The target is oncomodulin: MSITDILSADDIAAALQECQDPDTFEPQKFFQTSGLSKMSASQLKDIFQFIDNDQSGYLDEDELKYFLQRFQSDARELTESETKSLMDAADNDGDGKIGADEFQEMVHS

The starting nanobody, numbered sequentially along its chain, is: EVQLVESGGGLVQPGRSLTLSCAASGFTPRRDINGWYRQAPGKQRELVAAILGTITKYADSVKGRFTISRDNAKNSIYLQMNSLRPEDTALYYCAAAQVRYRARDEYWGQGTQVTVSS

This is the structural model for those sequences.
């Protein structure tokens, strides 16, 4: 079982196809195509807790490069440039970590 | 080590109800995806219901009749099956996807048989 048992498998596949080439990932577009942008803040925090690989309560830069693989296990890694851009867009307090609130705010920005 | 144990299956008449239970050990269901799948003879296994936190999803064939729920204190997941039909006859599996270190693991129970027949 995967997150596509909770989310739309067709929307996730479309979102991944839009950014399948390196350096084509754009966070806001991914969130719109995947349907994440339409979810409530509470639902997004539940999604965040699932994708938080080490149960630390945050995503760091090392985990962020595997972001797409949380939605499909054979998806590509983000490039270093994409990873830094995603961290910079979401990391409001500059601590190098994305928490559940920051993730929800980023998805709805 | 994660273990999933289903119970509550049996033979029932059409229109009746059953509650399936799944006792989980080794993880907290709140942050994992939990679900119920079923497999009828000669068919592929299909999703019946899934839950992640407050998010639920149901197969179209069971919407309005089945309800998935979770009791975090008991580490248990339930499937309330109302208005049962002969088409609901299947082996029902509890499943979980657990995040562990840098891997996502998937676990399945042994299954519990539900037979809906007069």
């Amino acid at each position: 079982m995967s997150i596509t048992d909770i989310l739309s498998a067709d929307d996730i596949a479309a979102a991944l196809q839009e950014c399948q080439d390196p350096d084509t990932f754009e966070p806001q577009k991914f969130f719109q195509t995947s349907g994440l942008s339409k979810m409530s803040a509470s639902q997004l925090k539940d999604i965040f807790q699932f994708i938080d690989n080490d149960q630390s309560g945050y995503l760091d830069e090392d985990e962020l490069k595997y972001f797409l693989q949380r939605f499909q296990s054979d998806a590509r890694e983000l490039t270093e440039s994409e990873t830094k851009s995603l961290m910079d867009a979401a990391d409001n307090d500059g601590d190098g970590k994305i928490g559940a609130d920051e993730f929800q705010e980023m998805v709805h920005s | 080590e994660v273990q999933l144990v289903e119970s509550g299956g049996g033979l029932v008449q059409p229109g009746r109800s059953l509650t399936l239970s799944c006792a989980a050990s080794g993880f907290t269901p709140r942050r994992d995806i939990n679900g119920w799948y079923r497999q009828a003879p000669g068919k592929q296994r299909e999703l019946v219901a899934a839950i992640l936190g407050t998010i639920t999803k149901y197969a179209d064939s069971v919407k309005g009749r089945f309800t998935i729920s979770r009791d975090n204190a008991k580490n248990s997941i339930y499937l309330q099956m109302n208005s049962l039909r002969p088409e609901d006859t299947a082996l029902y599996y509890c499943a979980a996807a657990q995040v562990r270190y840098r891997a996502r693991d998937e676990y399945w129970g042994q299954g519990t048989q539900v037979t809906v027949s007069s």

Every structure and binding outcome here is a computed prediction, and none comes from an experiment.

## Trial 1: Position 101

What happens when p.Tyr101Arg puts a positive charge into the binder's CDR3? Predicted binding is essentially unchanged. Tyr101 only grazes target Asn53, while the arginine hydrogen-bonds to target Arg70 through its own backbone, a contact that needs no particular side chain. The starting design remains the incumbent, the best so far.

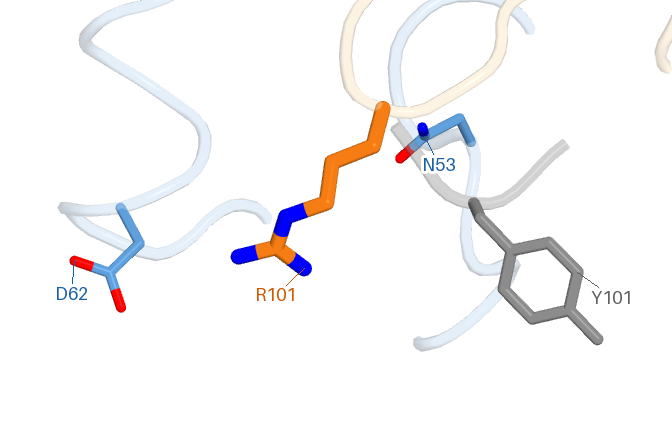
The p.Tyr101Arg site near target Asn53 and Asp62, with the old binder laid onto the new pose, the old side chain gray, the new orange and target residues blue. Only one of the repeated predictions is pictured each time, with dashes for its possible hydrogen bonds; the text counts only contacts that most of the models share.

## Trial 2: Position 35

Does a long, charged side chain in CDR1, p.Gly35Lys, make a difference? Predicted affinity holds level, and the incumbent stays. Where glycine hardly reaches target Met1, lysine lies against it and forms a salt bridge with target Asp5. However, binder Tyr37 loses its contact with Met1 and its hydrogen bond to Asp5, so gains and losses may cancel.

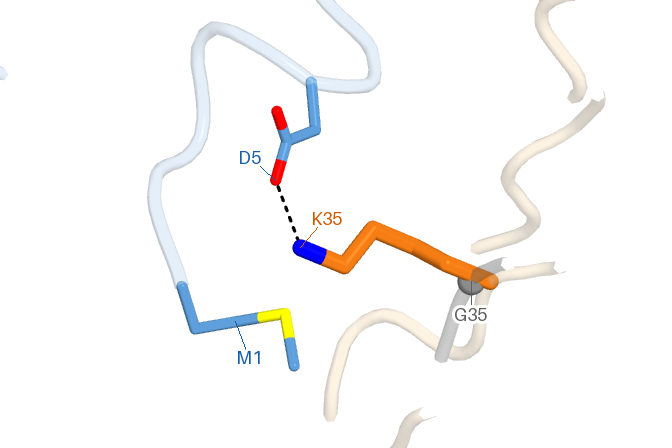
The p.Gly35Lys site beside target Met1 and Asp5.

## Trial 3: Position 97

What does a larger nonpolar residue in CDR3, p.Ala97Leu, do? Predicted binding is stronger, and this variant becomes the incumbent. Alanine touches only target Met1, whereas leucine also reaches Ser2 and Phe50. Binder Ala95 and Trp108 gain contact with Met1 as binder Ile33 loses it. Leucine plausibly fills space between the target's N-terminus and its Phe50 ring, burying hydrophobic surface.

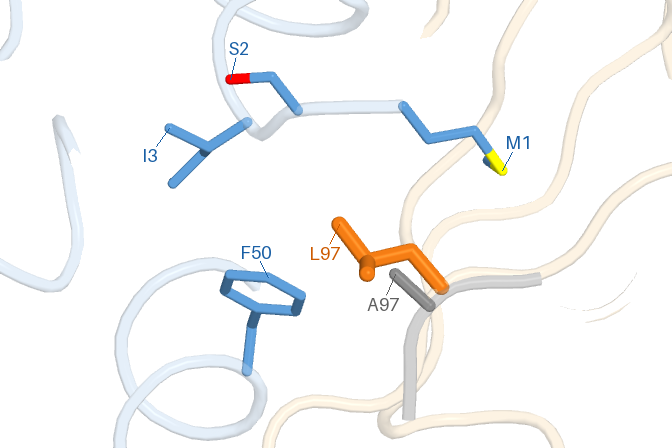
The p.Ala97Leu site among target Met1, Ser2, Ile3 and Phe50.

## Trial 4: Position 99

How does an aromatic ring nearby, p.Val99Tyr, compare? The prediction is about even, so valine stays. Both residues rest against target Phe50. Tyrosine trades a backbone hydrogen bond to target Asn53 for contact with target Arg70, and binder Arg102 meets target Tyr66, apparently for no net benefit.

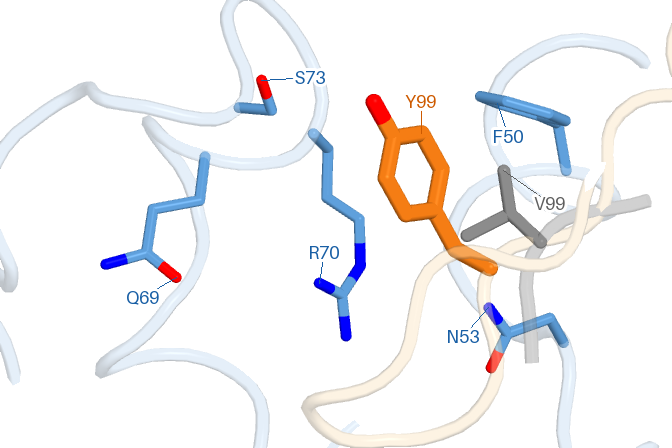
The p.Val99Tyr site with target Phe50, Asn53 and Arg70.

## Trial 5: Positions 57, 97 and 99

What should we expect from p.Lys57Arg/p.Leu97Val/p.Val99Tyr? Predicted affinity falls sharply, and the set is dropped. In CDR2, Arg57 preserves lysine's hydrogen bonds to the backbone of target Thr4 and Leu7 but loses contact with Asp5. The shorter Val97 keeps target Met1 and gives up Ser2 and Phe50. Since Tyr99 alone is neutral, shortening residue 97 is a reasonable suspect, though its effect is not isolated.

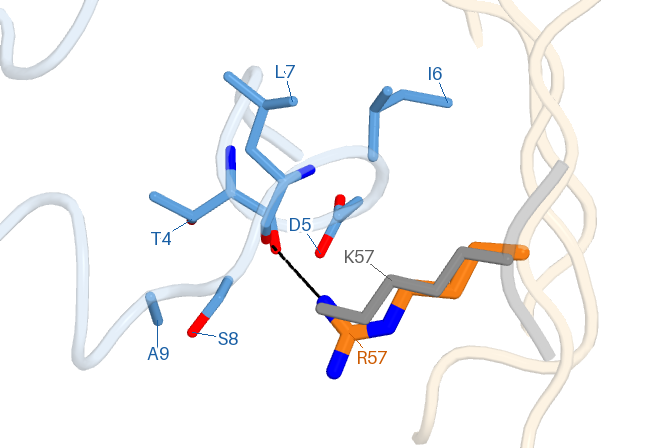
The p.Lys57Arg site along target Thr4 to Ala9.

## Trial 6: Positions 28, 99 and 101

Where does p.Thr28Ser/p.Val99Phe/p.Tyr101Ser land? It roughly ties in the prediction and is not kept. Binder residue 28 loses a marginal contact with target Gln55, and Phe99, like tyrosine, touches target Phe50 and Arg70. Ser101 exchanges the incumbent's contact with target Glu63 for a backbone hydrogen bond to Arg70. These positions seem fairly tolerant.

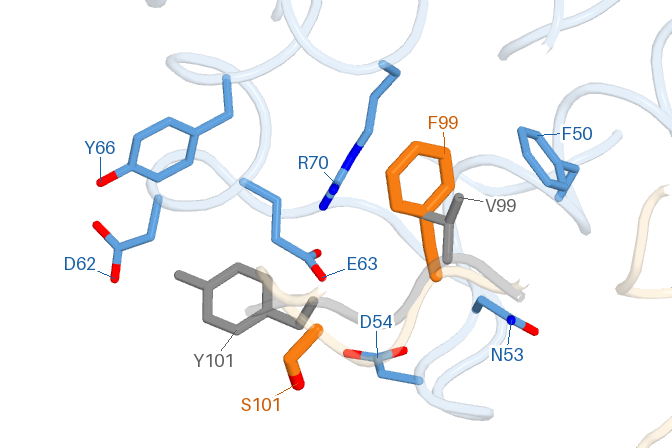
The p.Val99Phe/p.Tyr101Ser sites with target Phe50, Glu63, Tyr66 and Arg70.

## Trial 7: Position 52

What follows from trimming a CDR2 side chain with p.Leu52Ala? The variant is predicted to bind far more weakly, so leucine stays. Leu52 nestles among target Ile6, Asp46, Ile47 and Phe50, a largely hydrophobic patch that a methyl group probably cannot cover. The alanine variant cannot be placed reliably on the target, so its contacts are unknown.

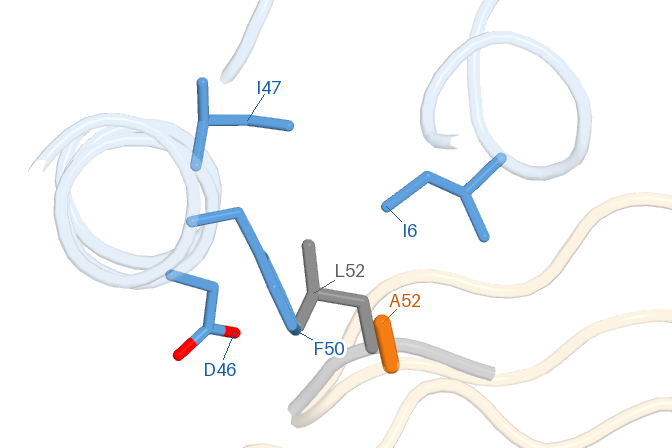
The p.Leu52Ala site with target Ile6, Asp46, Ile47 and Phe50.

## Trial 8: Positions 35, 55 and 97

How do the nonpolar substitutions p.Gly35Ile/p.Ile55Met/p.Leu97Phe fare? They come out behind in the prediction and are discarded. Ile35 reaches target Met1 and Asp5, but binder Tyr37 loses its hydrogen bond to Asp5. Met55 lacks isoleucine's contact with target Met39, Phe97 finds the same partners as leucine, and binder Leu52 parts from target Ile47. Added bulk may disturb the fit, though no single substitution can be blamed.

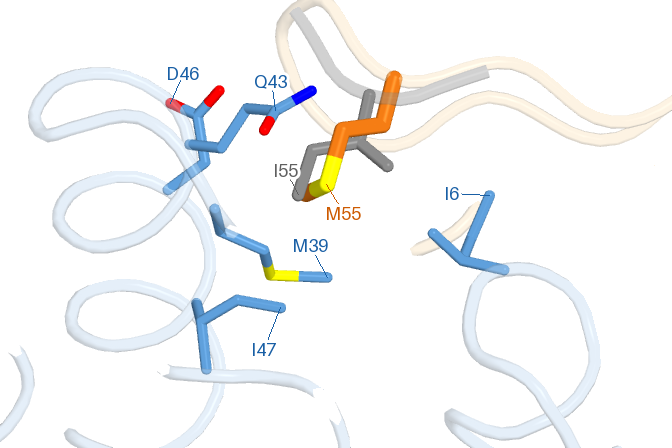
The p.Ile55Met site with target Ile6, Met39, Gln43 and Ile47.

## Trial 9: Positions 28, 33 and 54

Does p.Thr28Leu/p.Ile33Leu/p.Thr54Ser shift the balance? Predicted binding is much the same, and the incumbent stands. Leu28 finds no lasting partner. Leu33 keeps target Ile6 and Phe50 while swapping Ile3 for Met1, and binder Leu97 loses target Ser2. Ser54 retains threonine's hydroxyl and its hydrogen bonds to target Asp46, so conserved chemistry may explain the tie.

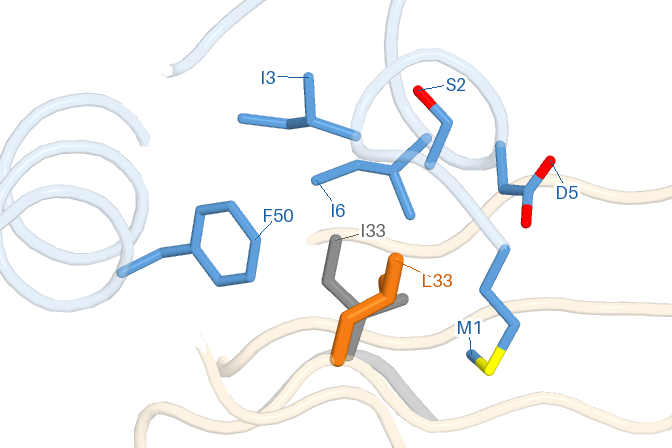
The p.Ile33Leu site with target Met1, Ile3, Ile6 and Phe50.

## Trial 10: Positions 53, 95 and 101

What comes of p.Gly53Ile/p.Ala95Val/p.Tyr101Phe? Predicted affinity falls, and none is retained. Ile53 leans on target Asp46 and Gln49, where glycine only skims Asp46. Val95 still touches target Met1, and Phe101 moves from target Glu63 to Tyr66. Meanwhile binder Leu52 and Trp108 lose target Ile47 and Met1, respectively, hydrophobic losses that may outweigh the additions.

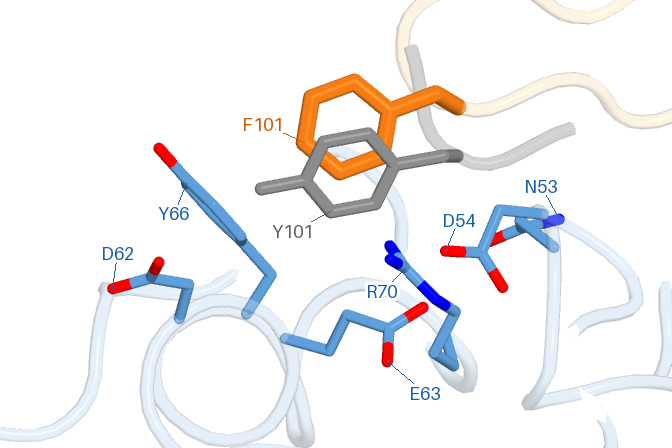
The p.Tyr101Phe site near target Glu63, Tyr66 and Arg70.

## Trial 11: Positions 51, 52 and 100

And if we try p.Ile51Leu/p.Leu52Phe/p.Arg100Tyr? Predicted binding is much weaker, leaving the incumbent in place. There, binder Ile51 scarcely meets target Ile6, Arg100 bonds through its backbone to target Asn53, and Leu52 occupies the hydrophobic patch. A rigid ring may fit that patch poorly, but with simultaneous substitutions and no dependable model of the new complex, this is conjecture.

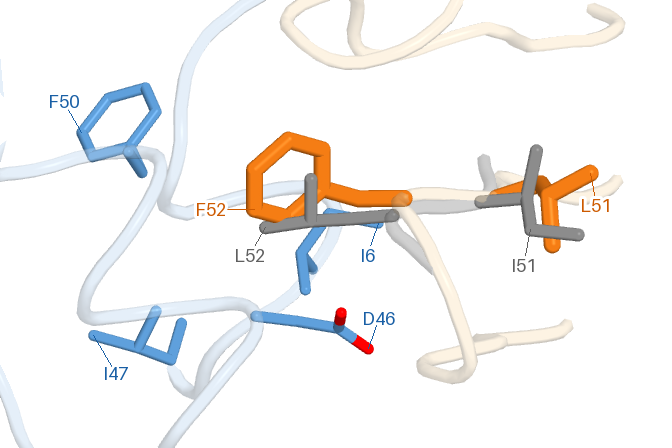
The p.Ile51Leu/p.Leu52Phe sites with target Ile6, Asp46, Ile47 and Phe50.

## Trial 12: Positions 34, 99 and 103

Which way does p.Asn34Met/p.Val99Asn/p.Ala103Gly go? It comes out ahead in the prediction, and all three substitutions enter the incumbent. Asn99 stays against target Phe50 and hydrogen-bonds to its backbone, replacing valine's backbone bond to target Asn53. Binder Arg102 also gains target Tyr66. Before and after, binder residue 34 only brushes target Met1 and residue 103 has no stable partner. Either could act through loop shape, so the credit belongs to the set.

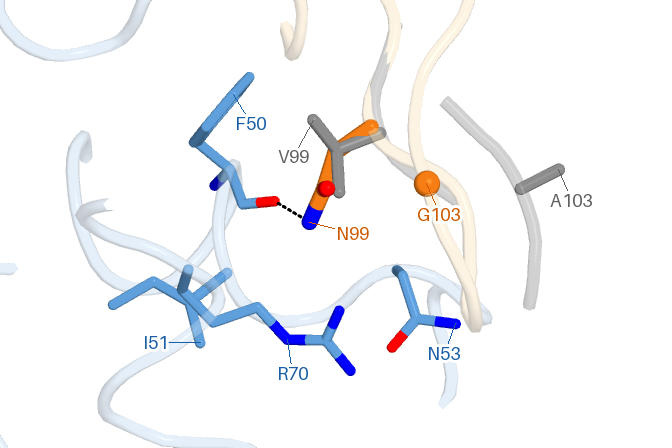
The p.Val99Asn/p.Ala103Gly sites with target Phe50, Ile51, Asn53 and Arg70.

## Trial 13: Positions 96, 102 and 104

Does rearranging CDR3's charges with p.Ala96Arg/p.Arg102Leu/p.Arg104Glu matter? Predicted affinity hardly moves, so nothing is carried forward. Leu102 touches target Tyr66 as arginine does, while binder residues 96 and 104 remain at the fringe of the interface. That location probably explains why even a charge reversal is tolerated.

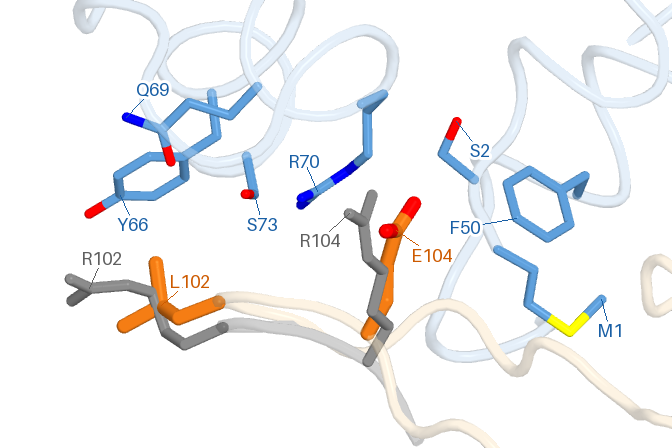
The p.Arg102Leu/p.Arg104Glu sites with target Phe50, Tyr66, Arg70 and Ser73.

## Trial 14: Position 33

What does a ring in CDR1, p.Ile33Phe, bring? This design is predicted to bind more weakly, and isoleucine stays. Phenylalanine keeps target Ile3, Ile6 and Phe50 and adds Met1, Ser2 and Asp5. Yet binder Ala50, Leu52 and Trp108 lose target Asp5, Ile47 and Met1, respectively. The ring seems to win its contacts at the expense of the surrounding fit.

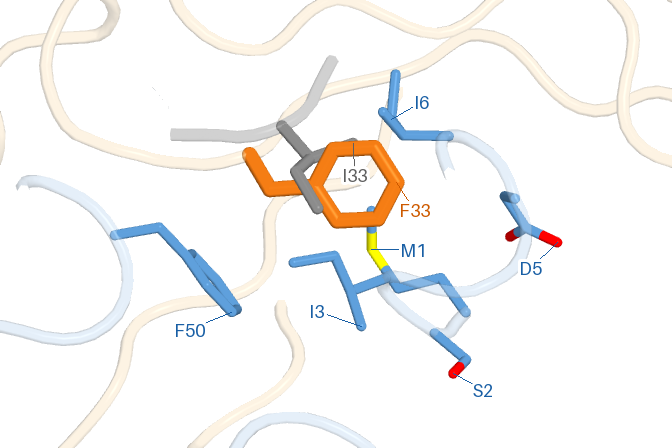
The p.Ile33Phe site among target Met1, Ile3, Asp5, Ile6 and Phe50.

## Trial 15: Positions 97, 100 and 104

How does the interface respond to p.Leu97Asp/p.Arg100His/p.Arg104His? Predicted binding is weaker, and the incumbent holds. Asp97 retains target Met1 but loses Ser2 and Phe50. Residue 100 shifts its backbone hydrogen bond from target Arg70 to Asn53, and residue 104 stays peripheral. Burying a carboxylate among nonpolar groups is generally costly and may be so here, although the histidines could contribute.

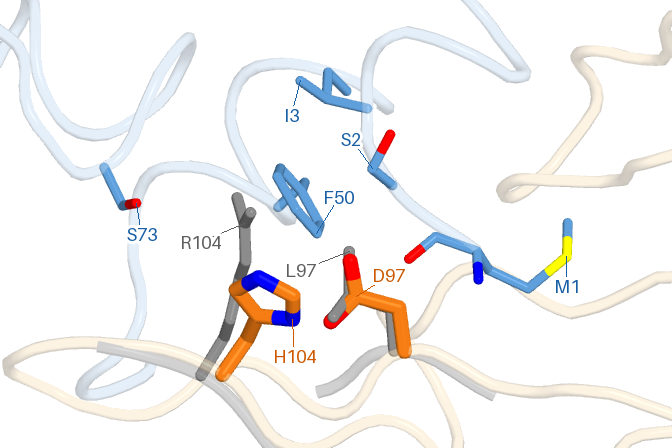
The p.Leu97Asp/p.Arg104His sites with target Met1, Ser2, Phe50 and Ser73.

## Trial 16: Positions 33, 55 and 100

What about p.Ile33Thr/p.Ile55Val/p.Arg100Leu? Predicted affinity falls steeply, and the set is rejected. In the incumbent, Ile33 covers target Ile3, Ile6 and Phe50, Ile55 covers target Ile6, Met39, Gln43 and Ile47, and Arg100 bonds through its backbone to target Arg70. Shrinking both isoleucines, and making one polar, plausibly loosens the hydrophobic core, but no trustworthy bound structure emerges to confirm it.

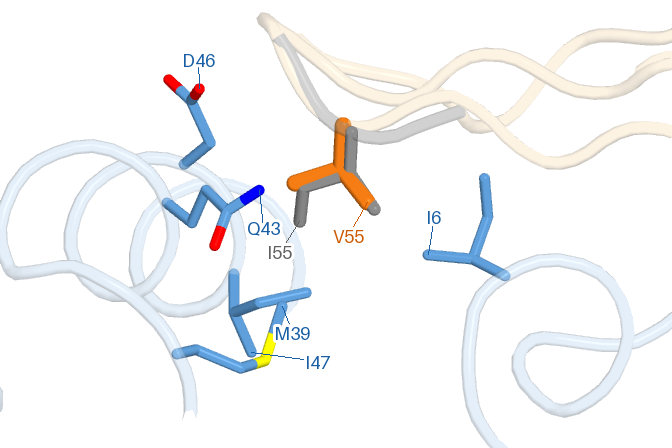
The p.Ile55Val site with target Ile6, Met39, Gln43 and Ile47.

## Trial 17: Position 97

Is one isomer equivalent to another in p.Leu97Ile? Isoleucine comes out behind in the prediction, so leucine remains. Both touch target Met1, Ser2 and Phe50, and the contacts therefore do not explain the difference. Branching closer to the backbone may simply fit less comfortably.

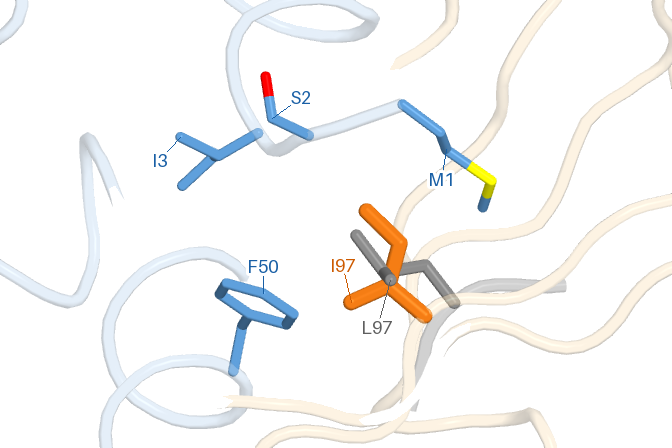
The p.Leu97Ile site among target Met1, Ser2, Ile3 and Phe50.

## Trial 18: Position 99

What happens when p.Asn99Ile exchanges an amide for a hydrocarbon? Predicted affinity rises, and Ile99 joins the incumbent. It gives up the hydrogen bond to the backbone of target Phe50 but lies against both Phe50 and Arg70, while binder Arg31 loses a salt bridge to target Asp52. Tyrosine and phenylalanine reach the same partners without benefit in an earlier background, so isoleucine's compact shape may matter more than reaching Arg70.

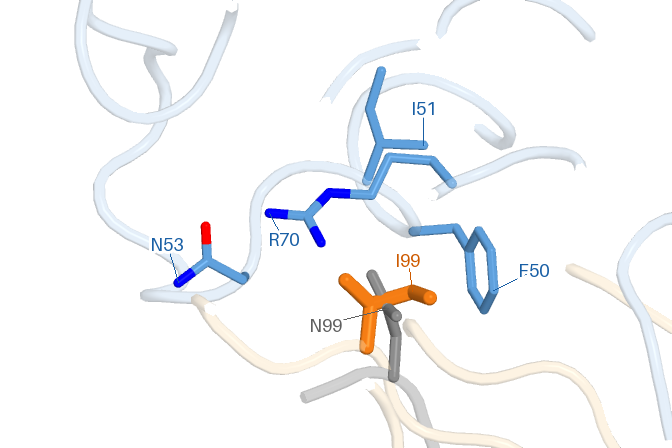
The p.Asn99Ile site with target Phe50, Ile51, Asn53 and Arg70.

## Trial 19: Position 50

What does a positive charge in the binder's CDR2, p.Ala50Arg, do? The variant is predicted to bind far more weakly, and alanine is kept. Ala50 sits against target Asp5, so a salt bridge might seem possible, yet the arginine variant has no convincing bound arrangement. There is probably too little room for so long a side chain.

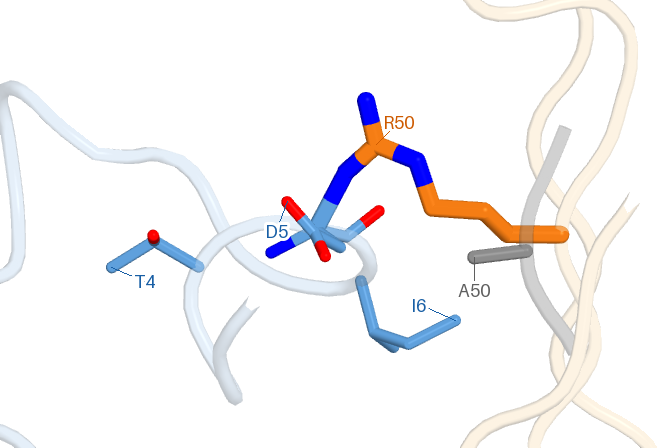
The p.Ala50Arg site beside target Thr4, Asp5 and Ile6.

## What the predictions favor

The best design overall comes from trial 18 and carries p.Asn34Met/p.Ala97Leu/p.Val99Ile/p.Ala103Gly. Its predicted binding is far stronger than the starting design's, and its interface is modelled with confidence.

Its sequence is: EVQLVESGGGLVQPGRSLTLSCAASGFTPRRDIMGWYRQAPGKQRELVAAILGTITKYADSVKGRFTISRDNAKNSIYLQMNSLRPEDTALYYCAALQIRYRGRDEYWGQGTQVTVSS

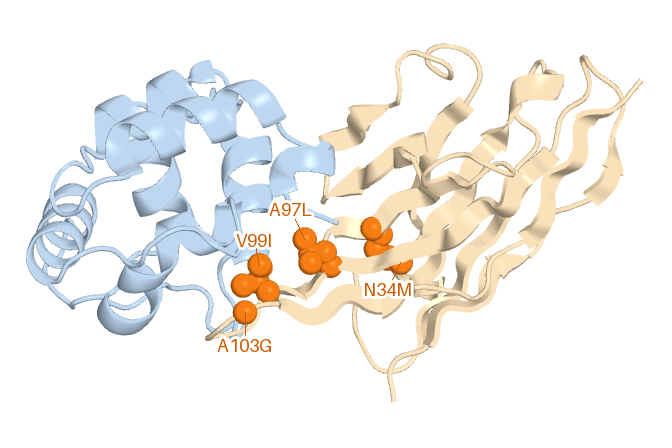
The whole final complex, with the target pale blue, the binder pale orange and side chains that differ from the start as orange spheres.

The predictions favor closely fitted aliphatic side chains over the target's N-terminal Met1, Ile3 and Ile6 and its helical Ile47 and Phe50. On the binder, that means leucine at 52 and 97, isoleucine at 55 and 99, and isoleucine or perhaps leucine at 33. Met34 and Gly103 accompany these, with their individual worth untested.

Around this core, the favored design keeps hydrogen bonds from binder Tyr37 to target Asp5, from a hydroxyl residue at 54 to target Asp46, and from binder Lys57 and Glu106 to the target's N-terminal backbone. Binder positions 28, 101, 102 and 104 appear more permissive.

The predictions argue against shrinking binder Leu52, placing a ring at 33, putting arginine at 50 or replacing Leu97, even with its isomer. Extra contacts appear worthwhile only when the surrounding hydrophobic fit survives.